User: The target is a DUF736 domain-containing protein.

Target sequence: MATIGTFSQKEGKWTGTIRTMTINVKAQMVPVAEPVEDGPAFRIFAGGAELGAAWREESKDGETPYLAVKLDDPGFDKPIRAAFFEKEEDGSGVLVWNRQKLN

Starting nanobody, numbered sequentially along its chain: EVQLVESGGGLVQPGGSLRLSCAASGFAIREFFMSWVRQAPGKGLEWIGRITIVDLKSYNPSLKSLVTISRDNSKNTLYLQMNSLRAEDTATYYCAKDILIIDSSGLEPIMDYWGQGTTVTVSS

Predicted complex (target, then binder):
Amino acid sequence: MATIGTFSQKEGKWTGTIRTMTINVKAQMVPVAEPVEDGPAFRIFAGGAELGAAWREESKDGETPYLAVKLDDPGFDKPIRAAFFEKEEDGSGVLVWNRQKLN
Amino acid sequence: EVQLVESGGGLVQPGGSLRLSCAASGFAIREFFMSWVRQAPGKGLEWIGRITIVDLKSYNPSLKSLVTISRDNSKNTLYLQMNSLRAEDTATYYCAKDILIIDSSGLEPIMDYWGQGTTVTVSS
Repeated sequence: MATIGTFSQKEGKWTGTIRTMTINVKAQMVPVAEPVEDGPAFRIFAGGAELGAAWREESKDGETPYLAVKLDDPGFDKPIRAAFFEKEEDGSGVLVWNRQKLN
Repeated sequence: EVQLVESGGGLVQPGGSLRLSCAASGFAIREFFMSWVRQAPGKGLEWIGRITIVDLKSYNPSLKSLVTISRDNSKNTLYLQMNSLRAEDTATYYCAKDILIIDSSGLEPIMDYWGQGTTVTVSS
């Protein structure tokens, strides 16, 4: 499990950086103005390019709320799925990724 | 190399308090969910609680009033504060590093590495 992004919030919009060995971009998570049930809560941009979206979810054990993030770009081998956790106290948030454990 | 070393166990009287420590090496605890579990003699594992990378804490409802999880990221150390201890709290206590399985079906926390444990005996 790796932290691949750090973000801060202002007026409902998250701004931060997504950084890995091959990705280093400034990104924004922009709230959806008229969210629908089961639809995304945020759209995610890097510069002018839309990278993906985020959905409000809870972990399978029901204990941890998070944003389920999906990023996709023609340069990716496959979509990146990640989780975003908000630190309520200071308006910061972290984006984490984990390569699925191979058995 | 990942290591987790629990300490602070021992003999304590009923009603007493104890703070357990879990010193981590080979990874930064601020980057992972961390869990405490215990195993009483002759019983299965019992999950005590978890702290997330954003310090959100979750506890087993049956233990919630008795335990507090915290961590000190500068010391790379996880803590379990236990109060009002009872004989049934006699167990070996383990800390665990959790990994997150993140896929289209959701997010699943799984304990990846465990320490050797520290034994707490509550006896009158």

Advisor: All structures and binding outcomes here are computed predictions, with nothing measured in an assay.

User: What happens with binder Leu100 to Gly, in CDR3?

Advisor: This mutant is strongly disfavored by the calculation, so the starting design remains the running best. Leu100 rests against target Met1 and Phe85, and its backbone hydrogen-bonds to target Asn98. With glycine, the nanobody cannot be placed reliably on the target. Losing the hydrophobic side chain and loosening the loop may both contribute.

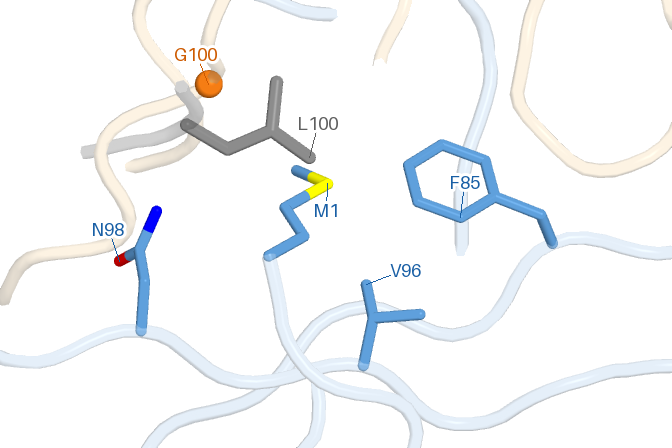
Binder Leu100 to Gly, with the old side chain in gray, the new residue in orange, and target Met1, Phe85, Val96 and Asn98 in blue. Only one of the repeated predictions is pictured each time, with dashes for its possible hydrogen bonds; the discussion ignores those that don't recur across predictions.

User: How about Ile99 to Asn, next door in the binder?

Advisor: The calculation favors it, and it becomes the running best. Isoleucine has no lasting contact with the target, whereas asparagine hydrogen-bonds to target Asn98. The amide appears to use a polar partner that a hydrocarbon side chain cannot.

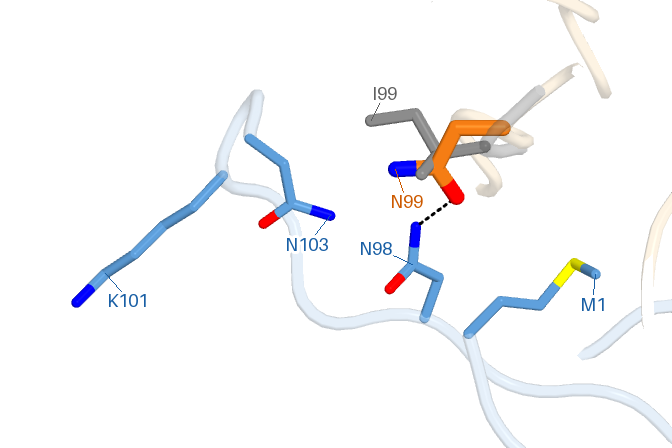
Binder Ile99 to Asn, with target Met1, Asn98, Lys101 and Asn103.

User: And binder Ile102 to Tyr, also in CDR3?

Advisor: It is strongly disfavored, and Ile102 stays. Isoleucine nestles against target Ala82, Ala83, Val96 and Trp97. Tyrosine trades the last two for target Tyr66 and Arg81 and hydrogen-bonds to the backbone of target Ala82. Meanwhile, binder Phe32 leaves target Met1, binder Ile53 leaves target Phe85, and binder Asn99 loses its hydrogen bond. The ring probably cannot fit without shifting the wider interface.

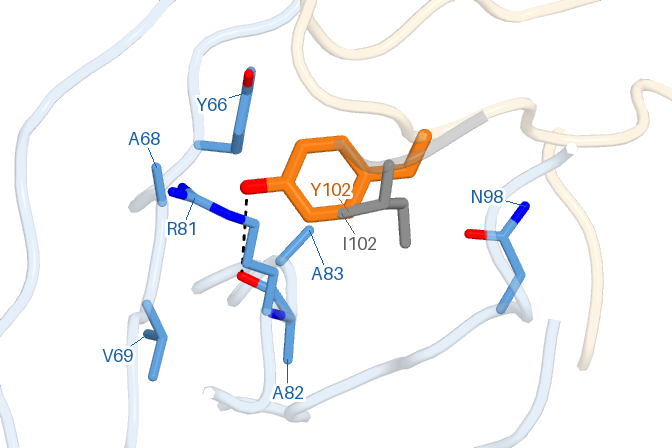
Binder Ile102 to Tyr, with target residues including Tyr66, Arg81, Ala82 and Ala83.

User: What does Leu56 to Tyr do in the binder's CDR2?

Advisor: This change is favored by the calculation and joins Asn99 in the running best. Both residues lie against target Pro65. Aromatic rings often stack well on proline, so the gain may come from a better fit to the same partner.

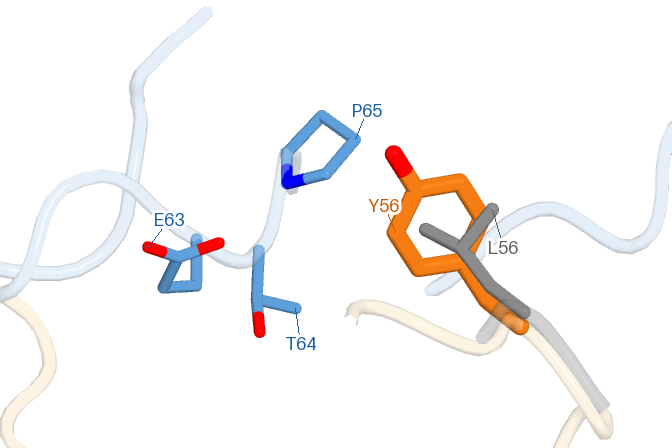
Binder Leu56 to Tyr, with target Glu63, Thr64 and Pro65.

User: What about the neighboring binder change, Asp55 to Ala?

Advisor: The calculation has no real preference, so Asp55 is kept. Aspartate forms a salt bridge with target Lys87, while alanine has no stable partner. The bridge seems to add little, perhaps because water competes for both charges.

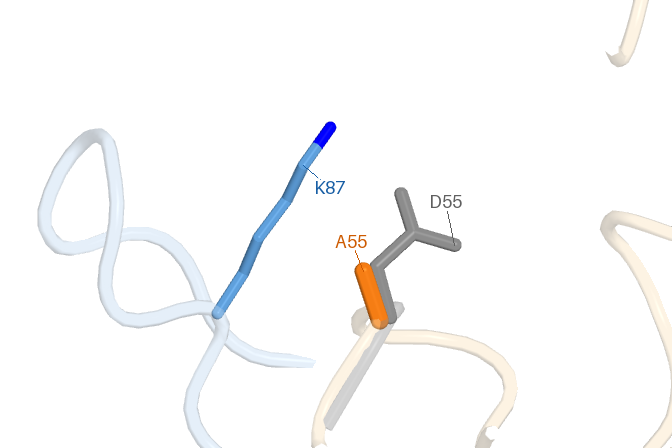
Binder Asp55 to Ala, with target Lys87.

User: Suppose the binder takes Phe32 to Tyr in CDR1 and Thr52 to Ile in CDR2.

Advisor: The pair is disfavored and is not carried forward. Either ring at binder position 32 contacts target Met1. Binder Thr52 only grazes target Thr64, while isoleucine presses against both it and target Phe85. That added packing does not explain the setback, and neither change can be singled out.

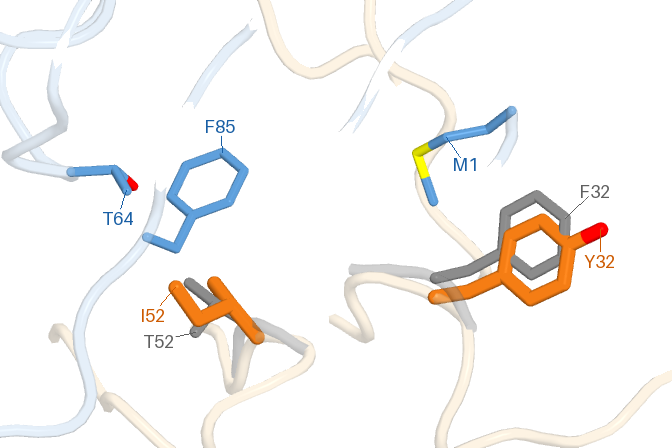
Binder Phe32 to Tyr and Thr52 to Ile, with target Met1, Thr64 and Phe85.

User: How does binder Ile53 to Thr in CDR2 fare with Pro109 to Ile in CDR3?

Advisor: The calculation disfavors this mutant, and the running best stands. Ile53 sits against target Phe85 and Val94, but threonine only brushes target Met1 and Val94. Binder position 109 keeps its contact with target Ser59. Elsewhere, binder Ile102 gains a backbone hydrogen bond to target Gln100, and binder Phe33 loses target Thr64. Reduced hydrophobic packing is a plausible cost, though replacing the rigid proline could also matter.

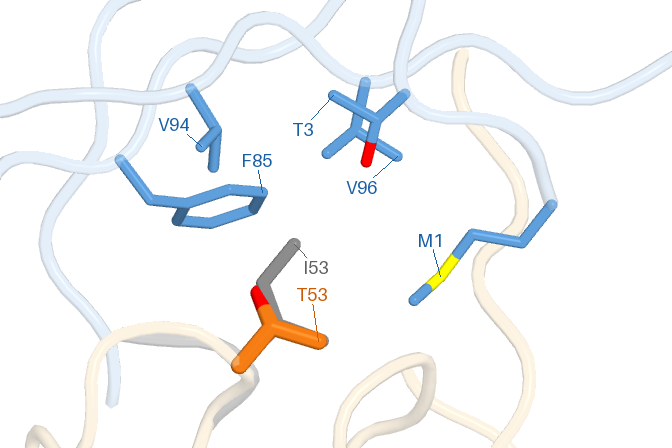
Binder Ile53 to Thr, with target residues including Met1, Phe85 and Val94.

User: What of Ser105 to Pro with Gly106 to Asp, in the binder's CDR3?

Advisor: Together they are strongly disfavored, and both are dropped. Ser105 hydrogen-bonds to target Lys60, whereas proline merely skims target Tyr66. Binder position 106 has only glancing contact with those two residues either way, and binder Ser104 gains a hydrogen bond to target Arg81. The lost bond or a more constrained loop may be responsible, but the two changes cannot be separated.

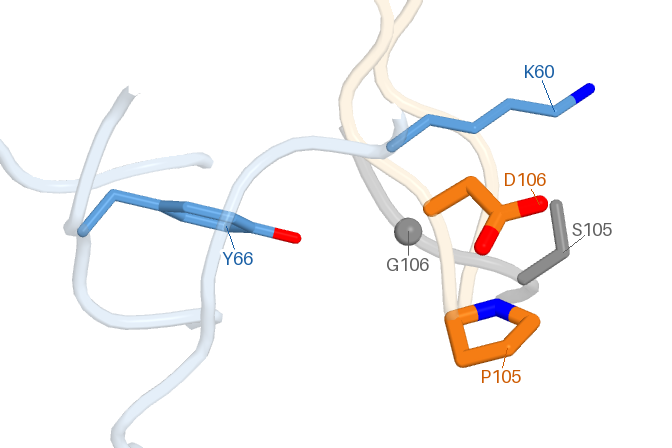
Binder Ser105 to Pro and Gly106 to Asp, with target Lys60 and Tyr66.

User: And binder Phe32 to Asn?

Advisor: It is neither favored nor disfavored, so the running best is unchanged. Packing against target Met1 fades to a light touch, while binder Ile102 gains a backbone hydrogen bond to target Gln100. The aromatic ring looks dispensable.

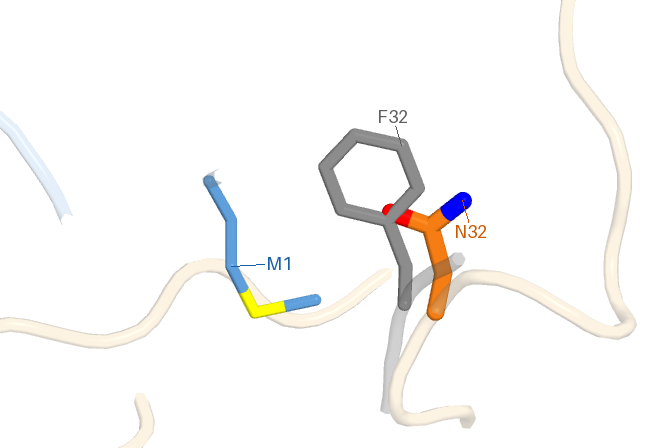
Binder Phe32 to Asn, with target Met1.

User: What if binder Phe32 to Asn comes with Asp98 to Glu in CDR3?

Advisor: This combination is favored by the calculation, and both changes enter the running best. Asn32 again only brushes target Met1, and neither acid at binder position 98 holds a target contact, so the contacts leave the gain unexplained. Since Asn32 alone is neutral, the longer glutamate probably matters, by itself or together with Asn32.

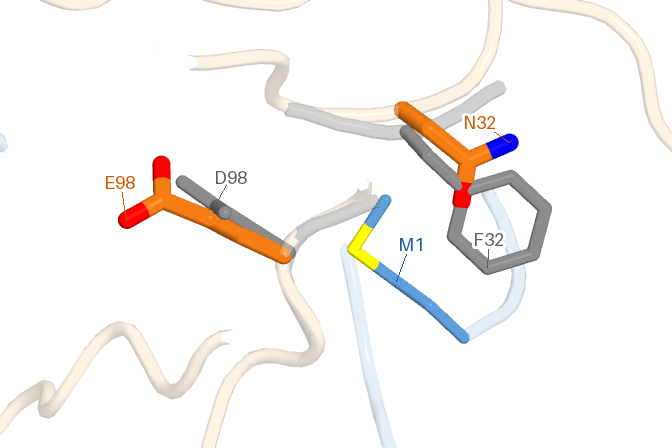
Binder Phe32 to Asn and Asp98 to Glu, with target Met1.

User: On that background, what does binder Asp55 to Ala do?

Advisor: Once more the calculation is indifferent, and Asp55 remains. The salt bridge to target Lys87 disappears with no evident cost on either background, which suggests that it contributes little to predicted binding.

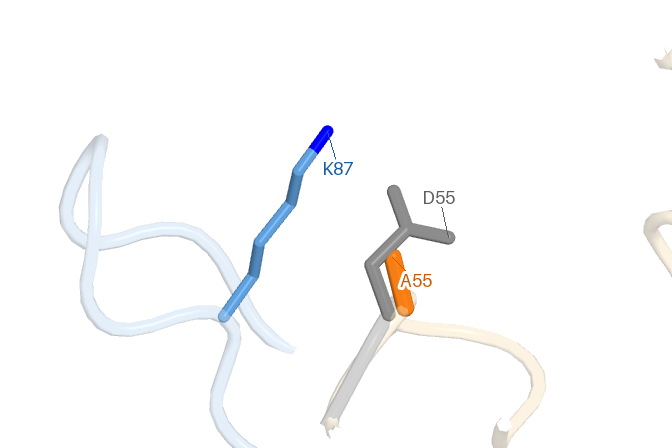
Binder Asp55 to Ala, beside target Lys87.

User: How about binder Val54 to Ile in CDR2 plus Leu107 to Ile in CDR3?

Advisor: The calculation disfavors the pair, so neither is kept. Ile54 retains target Phe85, Glu86 and Lys87 and adds target Val94. Ile107 preserves leucine's packing with target Ser59, Tyr66 and Phe85, and its backbone hydrogen bonds to target Lys60 and Tyr66. However, binder Ile53 loses target Phe85, and binder Ile102 swaps target Ala83 for target Asn98. One or both new shapes may be nudging other residues out of place.

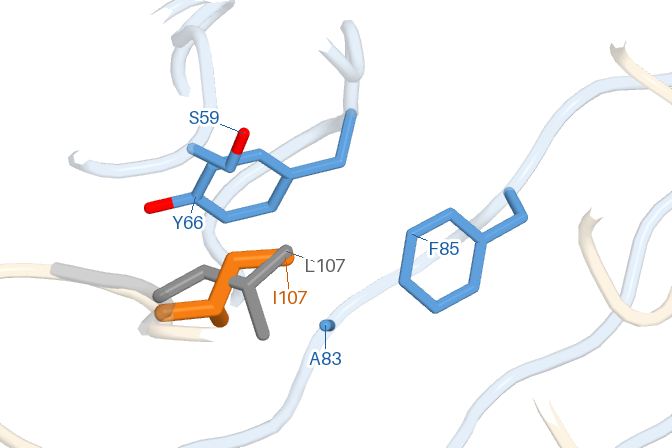
Binder Leu107 to Ile, with target Ser59, Tyr66, Ala83 and Phe85.

User: What comes of Ser58 to Asp in the binder's CDR2?

Advisor: That change is disfavored, and serine stays. Ser58 lies against target Glu63. Aspartate instead hydrogen-bonds to target Thr64, which loses its contact with binder Phe33. That loss, or a negative charge near the target's glutamate, may outweigh the new bond.

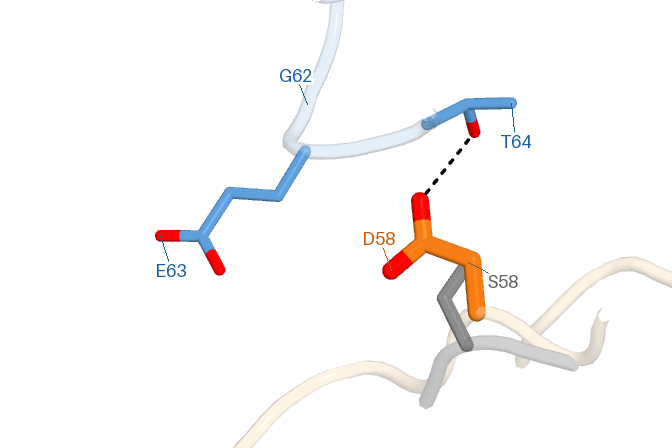
Binder Ser58 to Asp, with target Gly62, Glu63 and Thr64.

User: And binder Leu107 to Phe?

Advisor: The calculation strongly disfavors it, leaving Leu107 in place. Phenylalanine keeps leucine's contacts and also reaches target Thr64. But binder Phe33 loses that threonine, and binder Ile53 and Leu100 both lose target Phe85. The larger ring seems to crowd its neighbors off a shared surface.

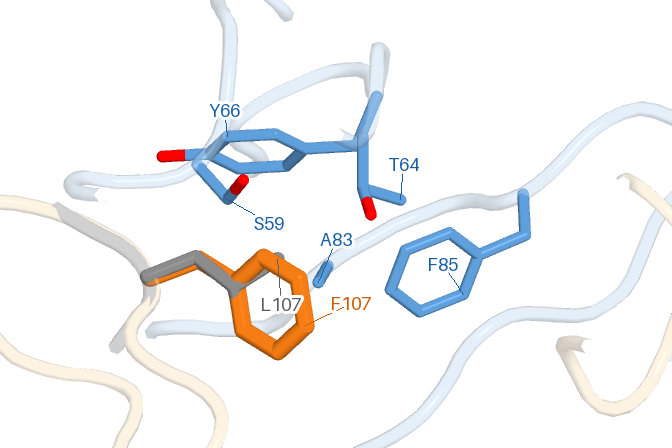
Binder Leu107 to Phe, with target Ser59, Thr64, Tyr66, Ala83 and Phe85.

User: What happens when Arg50 to Ala accompanies Ser58 to Asp in the binder's CDR2?

Advisor: This mutant is strongly disfavored and set aside. In the running best, Arg50 forms a salt bridge with target Asp61 and a hydrogen bond to target Thr64, while binder Ser58 contacts target Glu63. With both changed, no dependable bound arrangement emerges. Asp58 alone does less harm, so the arginine likely matters as a positive partner for this acidic target loop.

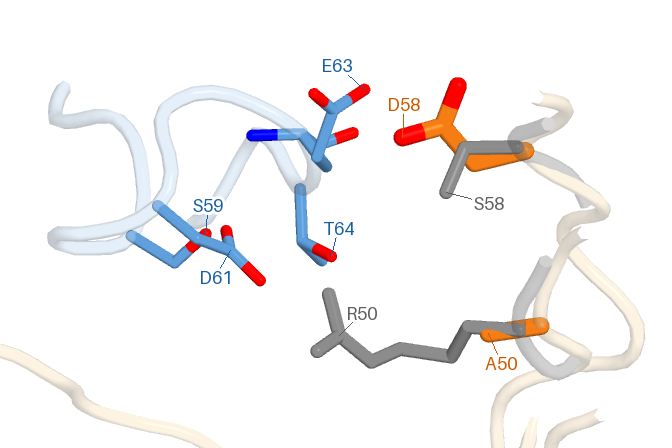
Binder Arg50 to Ala and Ser58 to Asp, with target Ser59, Asp61, Glu63 and Thr64.

User: How does binder Leu100 to Tyr compare with the running best?

Advisor: It is heavily disfavored by the calculation, so leucine is retained. Tyrosine keeps target Met1 and the backbone hydrogen bond to target Asn98, but exchanges target Phe85 for Val96. Binder Pro109 also picks up target Asp61. With glycine and tyrosine both faring badly, the site appears to suit a medium-sized hydrophobic side chain.

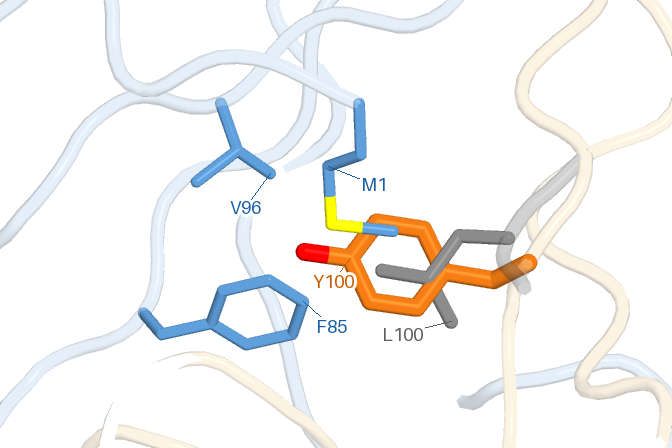
Binder Leu100 to Tyr, with target Met1, Phe85 and Val96.

User: What about binder Asn99 to Tyr?

Advisor: The two come out about level, and Asn99 stays. Tyrosine replaces the hydrogen bond to target Asn98 with one to the backbone of target Arg99, and leans on target Asn98 and Lys101. Binder Ile53 also reaches target Met1. Unlike the original isoleucine, both side chains hydrogen-bond to this stretch of the target, which may be why either serves.

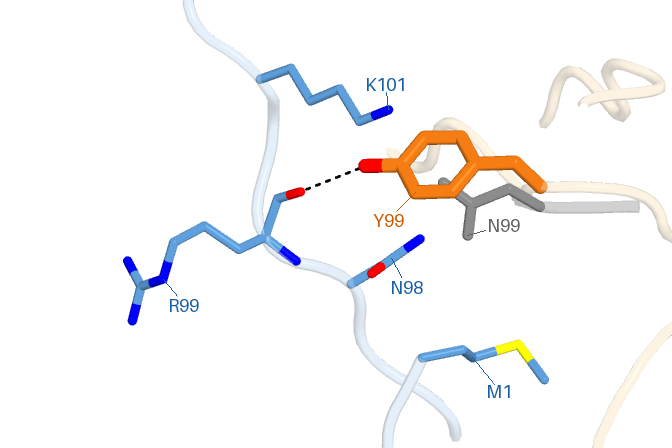
Binder Asn99 to Tyr, with target Met1, Asn98, Arg99 and Lys101.

User: And Ser104 to Tyr in the binder's CDR3?

Advisor: The calculation favors neither, so serine is kept. Both rest against target Arg81, and binder Asp103 gains contact with target Gln100. There seems to be room for a ring here, but no reward for it.

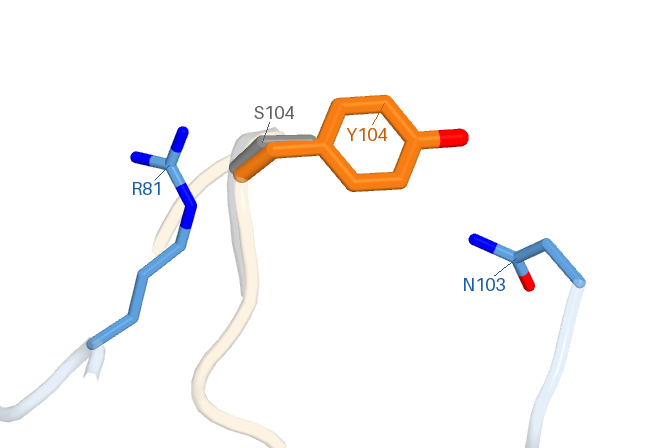
Binder Ser104 to Tyr, with target Arg81 and Asn103.

User: What does binder Tyr59 to Lys do in CDR2?

Advisor: It makes no appreciable difference to the calculation and is not adopted. Either residue only grazes target Glu63, and binder Asp103 again picks up target Gln100. The lysine is probably too peripheral to form a useful charge pair.

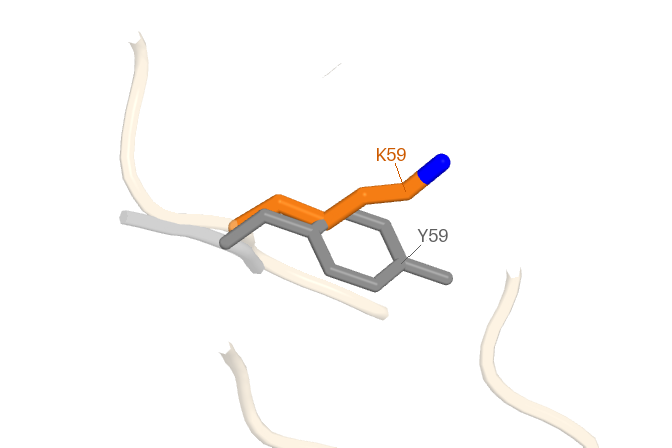
Binder Tyr59 to Lys, with no target residue near enough to be drawn.

User: Which design is best overall?

Advisor: It carries Phe32 to Asn, Leu56 to Tyr, Asp98 to Glu and Ile99 to Asn. The calculation strongly favors it over the start, and its interface is predicted with confidence.

Final sequence: EVQLVESGGGLVQPGGSLRLSCAASGFAIRENFMSWVRQAPGKGLEWIGRITIVDYKSYNPSLKSLVTISRDNSKNTLYLQMNSLRAEDTATYYCAKENLIIDSSGLEPIMDYWGQGTTVTVSS

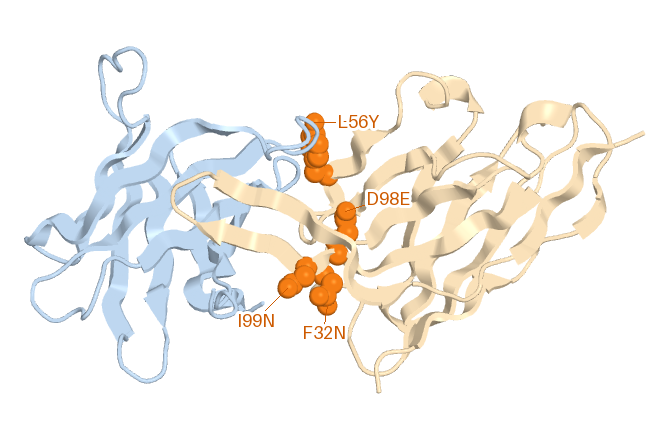
The whole final complex, with the target in pale blue, the binder in pale orange, and side chains that differ from the start as orange spheres.

User: What does this target want from a binder?

Advisor: The predictions favor medium-sized aliphatic side chains at the center of the interface. Binder Ile53, Leu100 and Leu107 gather around target Phe85 alongside binder Phe33 and Val54, while binder Ile102 covers target Ala82, Ala83, Val96 and Trp97. Backbone hydrogen bonds tie CDR3 to target Lys60, Tyr66, Asn98 and Gln100.

Around that center, they favor binder Arg50 facing target Asp61, binder Tyr56 on target Pro65, and a hydrogen-bonding side chain at binder position 99. Binder Glu98 is favored in company with Asn32, for reasons the contacts do not show. Binder positions 32, 55, 59 and 104 tolerate the single changes tried.

The predictions argue against aromatic rings at binder positions 100, 102 and 107, glycine at 100, and aspartate at 58. They also support keeping binder Ser105 and Gly106, although the evidence there, as for binder Ile53 and Val54, comes only from paired changes. Added contacts tend to be disfavored when they come at the expense of existing packing on target Phe85 or Thr64.